Client: My target is an HMA domain-containing protein from grasses: MDYRQFYCMTLRMSIDCNGCYQKIRRALLQMQELESHLIDRKHGRVSVWGAFSPQDVAIKIRKRTNRRVEILELREAAGPGGGDEQGAGGGQMPPN

The starting design is a 66-residue minibinder: PSRIIEFIRFIIRTFVKDGIDPEELRRDFKEMLKQFLKRNGLSSRELYDYYLREFEKLLEEALRRN

Backbone model:
């Protein structure tokens, strides 16, 4: 069972052709820990979010794409500490 | 709040800070949103329109402050 923190992360990666783009896209789609991703092909940026270890995800992407990966920004989202129901004035778990 | 809304805020902040073209971000977001909804079995015009509207609001706010 995965209780990892929820993160939003932006990576710098070279995306200089359609083949490179498709390889990166396929790798990201295979990673179940990622809820979604956004690829900015023109500026070589890949943003991801999900419940994961940032280091593990960066390493996994590098290995699967054989491309350098630089973490540009990392932000811990409001983490799920427990249930997803908010109590008025009690719970830390916002509805999503 | 929805985690996708947190991701929307994150990408807007990151991309506007870097001076990236808002129209390119809008295009990329629309593609991402379609894939996200499809992958989660939530392919609904209503949900798509809702999240796109939230994105547009947050993007406009970020551009106005910048």
């Amino acid at each position: 069972m995965d209780y990892r923190q929820f993160y939003c992360m932006t990576l710098r990666m070279s995306i200089d052709c359609n083949g490179c783009y498709q390889k990166i896209r396929r790798a990201l789609l295979q990673m179940q820990e990622l809820e979604s991703h956004l690829i900015d092909r023109k500026h070589g940026r890949v943003s991801v979010w999900g419940a994961f270890s940032p280091q593990d995800v960066a390493i996994k992407i590098r290995k699967r794409t054989n491309r350098r990966v630089e973490i540009l920004e990392l932000r811990e989202a409001a983490g799920p500490g427990g249930g997803d129901e908010q109590g008025a004035g009690g719970g830390q778990m916002p509805p999503n | 709040p929805s985690r996708i809304i947190e991701f929307i805020r994150f990408i807007i902040r990151t991309f506007v800070k870097d001076g990236i073209d808002p129209e390119e971000l809008r295009r990329d977001f629309k593609e991402m949103l379609k894939q996200f909804l499809k992958r989660n079995g939530l392919s609904s015009r209503e949900l798509y329109d809702y999240y796109l509207r939230e994105f547009e609001k947050l993007l406009e706010e970020a551009l106005r402050r910048n």

How does it sit?

Consultant: Its first helix lays Phe7, Phe10 and Phe15 across the target's strands, while its second runs past target Ser36, Leu38 and Lys42. All structures and binding effects here are computed, not measured.

Client: Binder Asp28 rests against target Leu38. Is D28N positive, negative or null for predicted affinity?

Consultant: Positive, most likely. Asn28 keeps that contact and hydrogen-bonds to the backbone of target Ile39, while binder Leu25 also meets Leu38. Removing a negative charge near target Asp40 may contribute. This becomes the parent, the design that further substitutions build on.

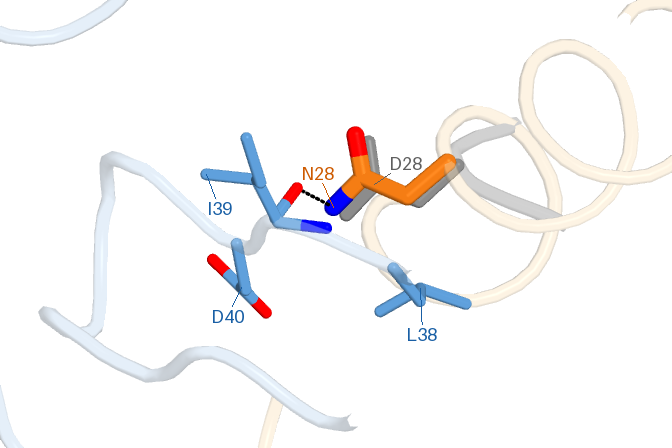
D28N, with the old side chain gray, the new one orange, and target Leu38, Ile39 and Asp40 blue. Here and below, any dashes link polar atoms that lie close in one sampled model; the text counts only contacts that most of the models share.

Client: Binder Thr14 touches target Thr10, and binder Asp18 pairs with target Arg45. Would T14Q+D18E be expected to raise or lower binding?

Consultant: Neither, so the parent stays. Gln14 hydrogen-bonds to Thr10 and touches target Glu73, and Glu18 keeps the salt bridge. The cost of ordering longer side chains may offset the added contacts.

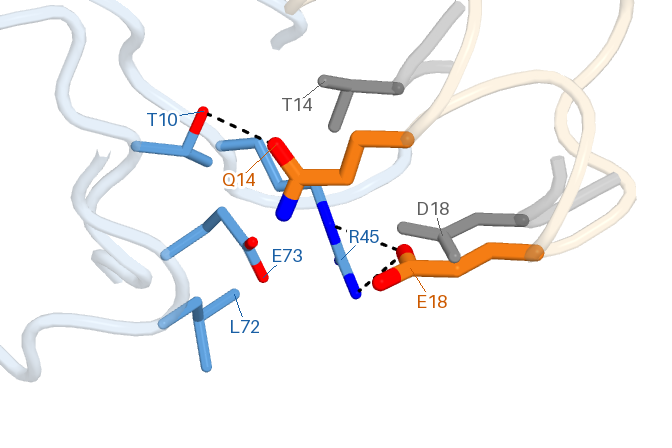
T14Q+D18E with target Thr10, Arg45, Leu72 and Glu73.

Client: In the binder's second helix, Leu25 lies against target Leu38. How does L25M sort: stronger binder, weaker binder or no change?

Consultant: Weaker binder, by prediction, so Leu25 stays. Met25 finds no lasting target contact. Branched leucine probably fits here better than flexible methionine.

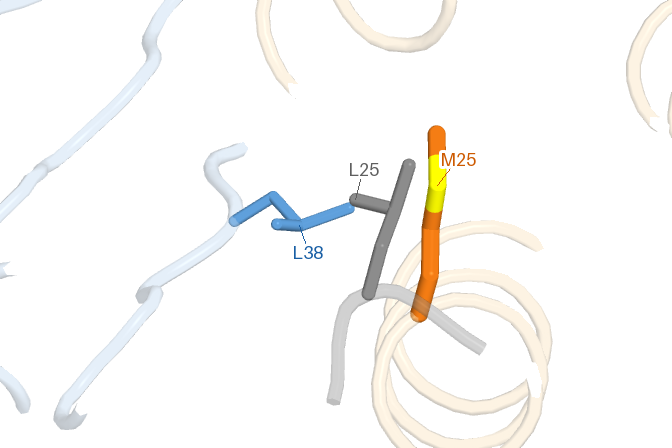
L25M with target Leu38.

Client: Binder Asn28 touches target Leu38 and bonds to the Ile39 backbone. Does N28M improve recognition?

Consultant: No; predicted recognition is about the same, and Asn28 stays. Met28 trades the hydrogen bond for contact with target Asp40, and binder Glu24 pairs with target Lys42. That suggests being uncharged at position 28 matters more than the particular bond.

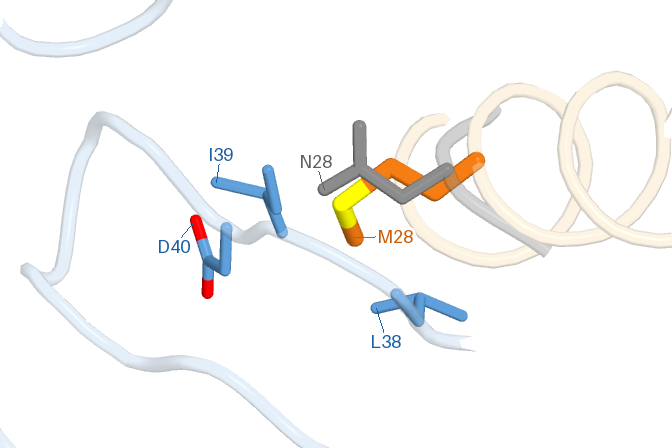
N28M with target Leu38, Ile39 and Asp40.

Client: Binder Glu6 hydrogen-bonds to the backbone of target Ala78, and binder Thr14 touches target Thr10. Does E6G+T14L help or hurt?

Consultant: It is predicted to hurt, and is dropped. Leu14 touches target Thr10 and Glu73, but Gly6 holds nothing steadily. The lost bond, a looser helix or a greasy group beside a charge could each be responsible.

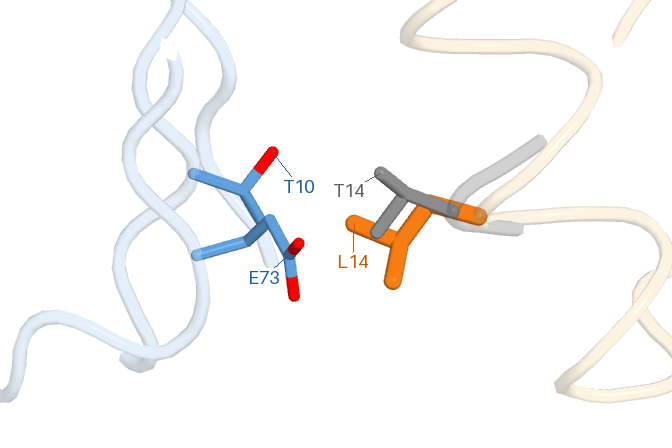
T14L with target Thr10 and Glu73.

Client: Binder Arg3 touches target Phe6 and Trp49. Binder Phe10 covers target Cys8, Met9, Thr10, Glu73 and Arg75, and binder Phe15 meets target Leu38 and Asp40. How would you rate R3S+F10L+F15R for affinity?

Consultant: Strongly negative in the prediction, so the parent stays. Ser3 bonds to the backbone of target Gly79, and Arg15 to target Asp40 and Ser47, but Leu10 loses Met9 and Thr10. Giving up both aromatic rings may outweigh the polar gains, though no substitution is isolated.

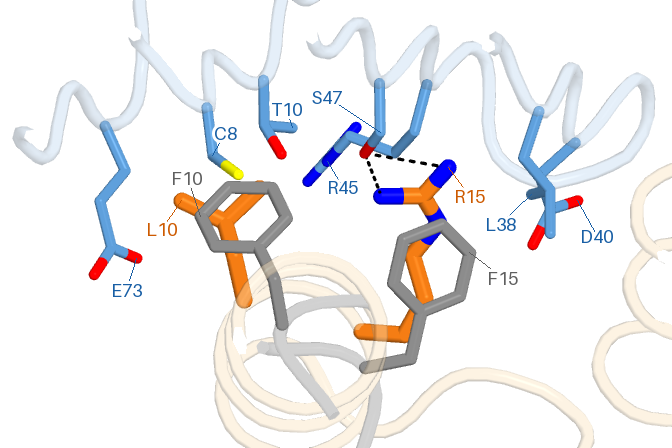
F10L+F15R with target Cys8, Thr10, Leu38, Asp40, Arg45, Ser47 and Glu73.

Client: Early in the binder's first helix, Ile4 leans on target Trp49. Would I4E raise or lower predicted binding?

Consultant: Lower it, most likely, so it is dropped. Glu4 still touches Trp49, but a carboxylate is probably a poorer partner for that ring. Binder Asn28 also loses its backbone bond to the target.

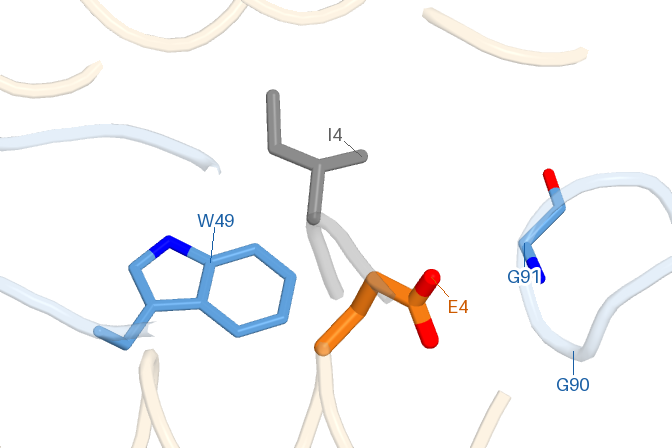
I4E with target Trp49, Gly90 and Gly91.

Client: Binder Thr14 sits against target Thr10, while binder Glu31 only grazes target Tyr21. Is T14V+E31W stronger, weaker or unchanged?

Consultant: Weaker, as modelled, and neither substitution is kept. Trp31 reaches target Leu29 and His37, while Val14 only brushes target Thr10 and Glu73. Losing threonine's hydroxyl may matter, but so may tryptophan's bulk.

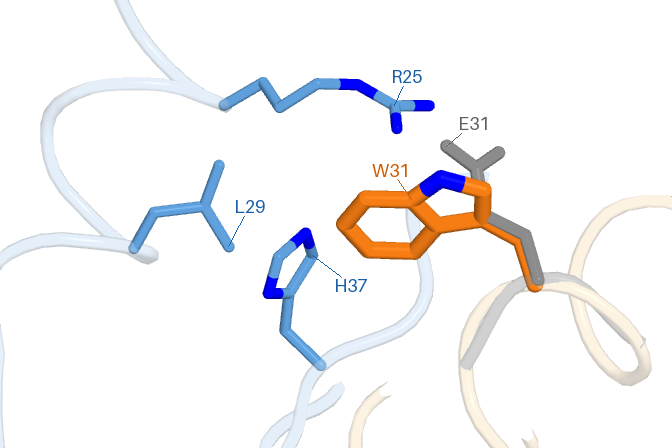
E31W with target Arg25, Leu29 and His37, the old binder overlaid on the new pose.

Client: Binder Phe10 spans target Cys8 to Thr10, plus Glu73 and Arg75. Does F10Y improve recognition?

Consultant: No, predicted recognition worsens greatly, so Phe10 stays. Tyr10 hydrogen-bonds to the backbone and side chain of target Thr10 but loses Met9. The site may be too snug for a hydroxyl, or the bonds may not repay stripping away its water.

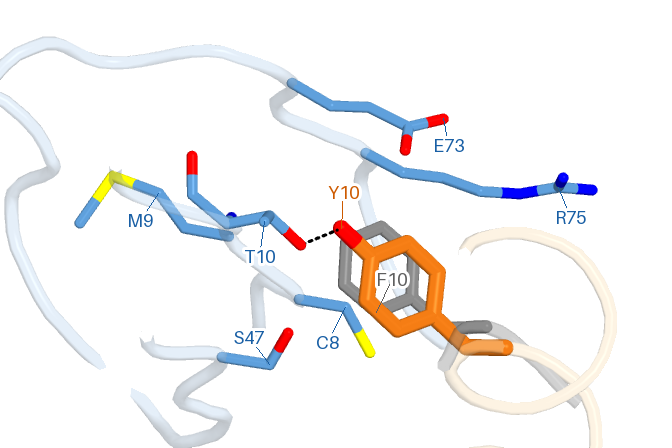
F10Y with target Cys8, Met9, Thr10, Ser47, Glu73 and Arg75.

Client: Binder Arg3 lies on target Phe6 and Trp49, and binder Arg39 bonds to the backbone of target Leu34. Does R3G+R39K help or hurt?

Consultant: It helps predicted binding and becomes the parent. Lys39 keeps the bond, and Gly3 only skims target Trp49, Ala78 and Gly79. Binder Phe7 gains target Ser36 and His37, and binder Ile11 gains target Leu38. Less bulk at position 3 may let the helix settle, though either substitution could be responsible.

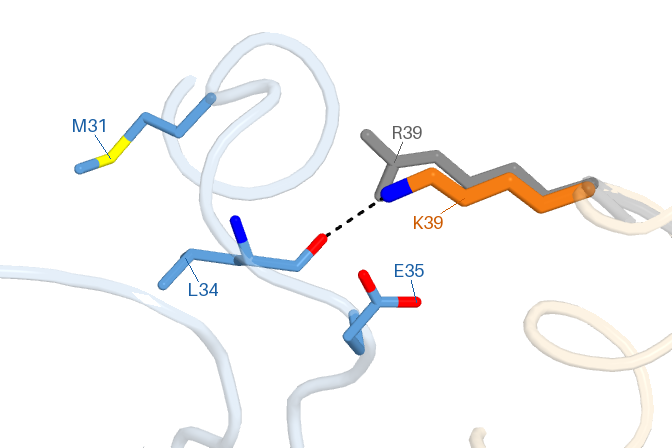
R39K with target Met31, Leu34 and Glu35, the old binder overlaid on the new pose.

Client: Binder Ile4 touches target Trp49, binder Phe15 meets target Leu38, Asp40 and Arg45, and Ile20 in the binder's loop touches target His43. How does I4Y+F15Y+I20V rate for predicted affinity?

Consultant: Positive, most likely, and it is the new parent. Those contacts all persist, while Tyr4 adds target Ser36 and Tyr15 hydrogen-bonds to target Ser47. Extending contact without sacrificing packing is a plausible reason, but the credit cannot be divided.

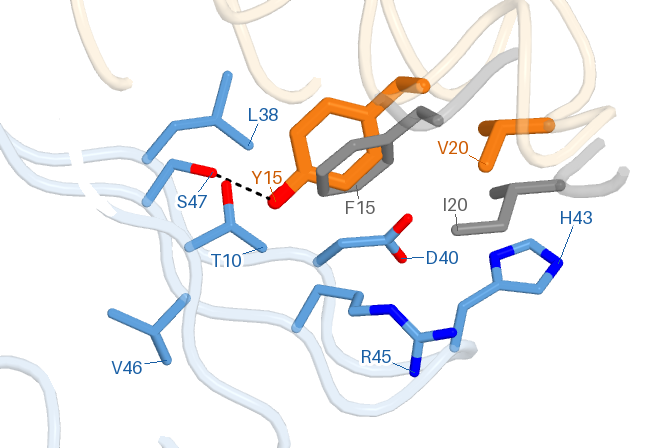
F15Y+I20V with target Thr10, Leu38, Asp40, His43, Arg45, Val46 and Ser47.

Client: Binder Met32 lies against target His37 and Leu38, and binder Gln35 hardly reaches Arg25 and Leu29 on a target helix. Which bin takes M32A+Q35D: stronger, weaker or no change?

Consultant: Stronger, by prediction, so it becomes the parent. Ala32 keeps Leu38. Asp35 forms a salt bridge with Arg25, hydrogen-bonds to His37 and touches Leu29, while binder Lys39 gains bonds to the backbone of target Leu29 and Met31. Binder Gly3 loses a backbone bond to target Gly79, but the smaller side chain and matched charge may together seat the second helix better.

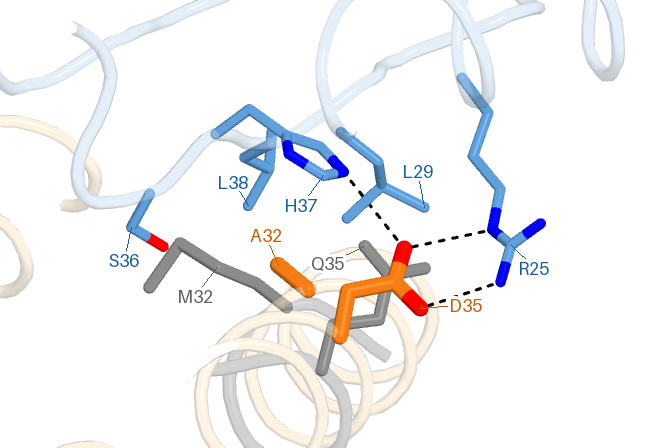
M32A+Q35D with target Arg25, Leu29, Ser36, His37 and Leu38.

Client: Lys17, in the binder's first helix, has no stable target partner. Does K17R improve recognition?

Consultant: No; predicted recognition is essentially unaffected, and the parent stays. Arg17 forms a salt bridge with target Glu73, but binder Thr14 loses its hydrogen bond to that residue, so the changes may cancel.

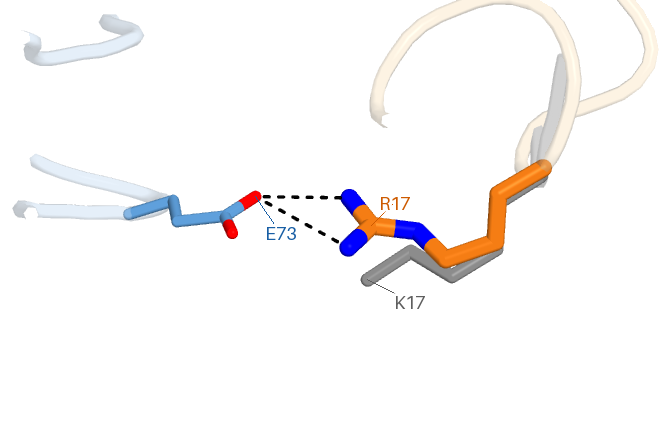
K17R with target Glu73.

Client: Binder Arg13 sits near target Arg75, a like charge. So does binder Glu24 with target Asp40, while also touching target Lys42. Does R13E+E24D help or hurt?

Consultant: Neither, as modelled, so it is not kept. Glu13 pairs with Arg75, and Asp24 with Lys42. The contacts do not explain why these better-matched charges bring no gain.

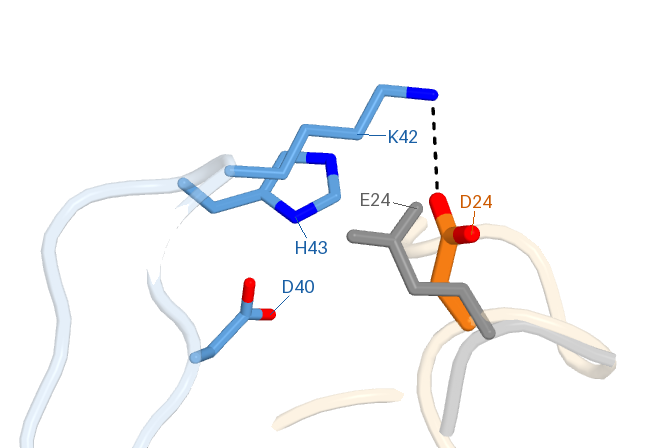
E24D with target Asp40, Lys42 and His43.

Client: With binder Lys17 still unpartnered and binder Glu24 beside target Asp40 and Lys42, would K17R+E24D raise or lower binding?

Consultant: Neither is expected, and the parent stands. The salt bridges to target Glu73 and Lys42 form again, and binder Thr14 again loses its bond. Competition from water may leave such ion pairs worth little.

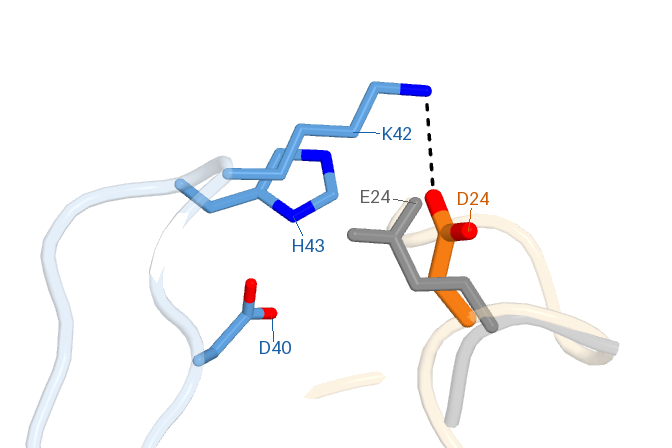
E24D beside target Asp40, Lys42 and His43.

Client: Binder Leu25 now just brushes target Leu38, and binder Phe36 rests on target Ser36. Is L25V+F36E positive, negative or null for predicted affinity?

Consultant: Strongly negative, most likely, so it is dropped. Val25 has no lasting contact, and Glu36 hydrogen-bonds to Ser36 and touches target Met93. Despite some new bonds elsewhere, binder Asp35 and Lys39 lose target Leu29, and Lys39 also loses target Met31. Reduced hydrophobic support may shift the second helix, with either substitution a possible cause.

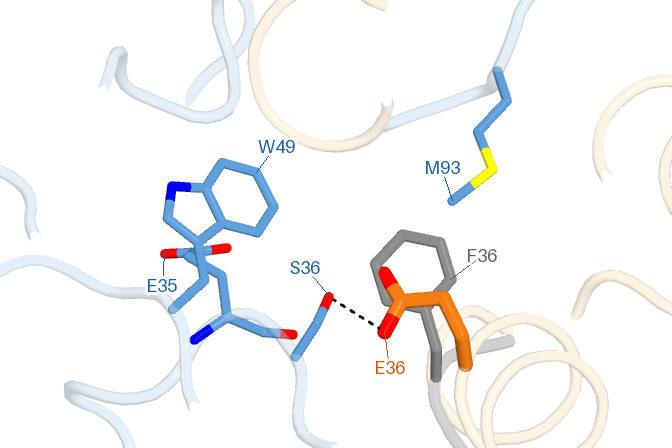
F36E with target Glu35, Ser36, Trp49 and Met93.

Client: Which design comes out best overall?

Consultant: The one carrying R3G+I4Y+F15Y+I20V+D28N+M32A+Q35D+R39K. It is predicted to bind far better than the start, with a confidently modelled interface. Its sequence is: PSGYIEFIRFIIRTYVKDGVDPEELRRNFKEALKDFLKKNGLSSRELYDYYLREFEKLLEEALRRN

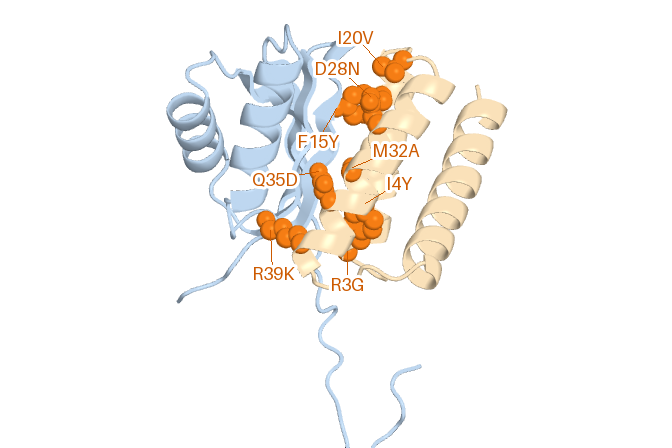
The final complex, with the target pale blue, the binder pale orange and side chains that differ from the start as orange spheres.

Client: So what does this target want from a binder?

Consultant: The predictions favor aromatic and hydrophobic side chains across its strands. On the binder's first helix, that means Tyr4 and Phe7 at target Trp49, Phe10 over target Cys8 and Met9, and Ile11 and Tyr15 at target Leu38. On the second, they favor an uncharged residue at 28, Leu25 and Phe36 retained, small Ala32 together with Asp35 facing target Arg25, and Lys39 bonding to the target's loop backbone. Several of these preferences rest on combined substitutions, and Phe7 and Ile11 on contacts alone.

They disfavor tyrosine at binder position 10, glutamate at 4 and methionine at 25. Combinations that replace interface rings with charges, or put a nonpolar residue at 14, also fare worse. Extra salt bridges from binder positions 13, 17 and 24 bring no predicted gain, so new polar contacts look most promising where the packing is preserved.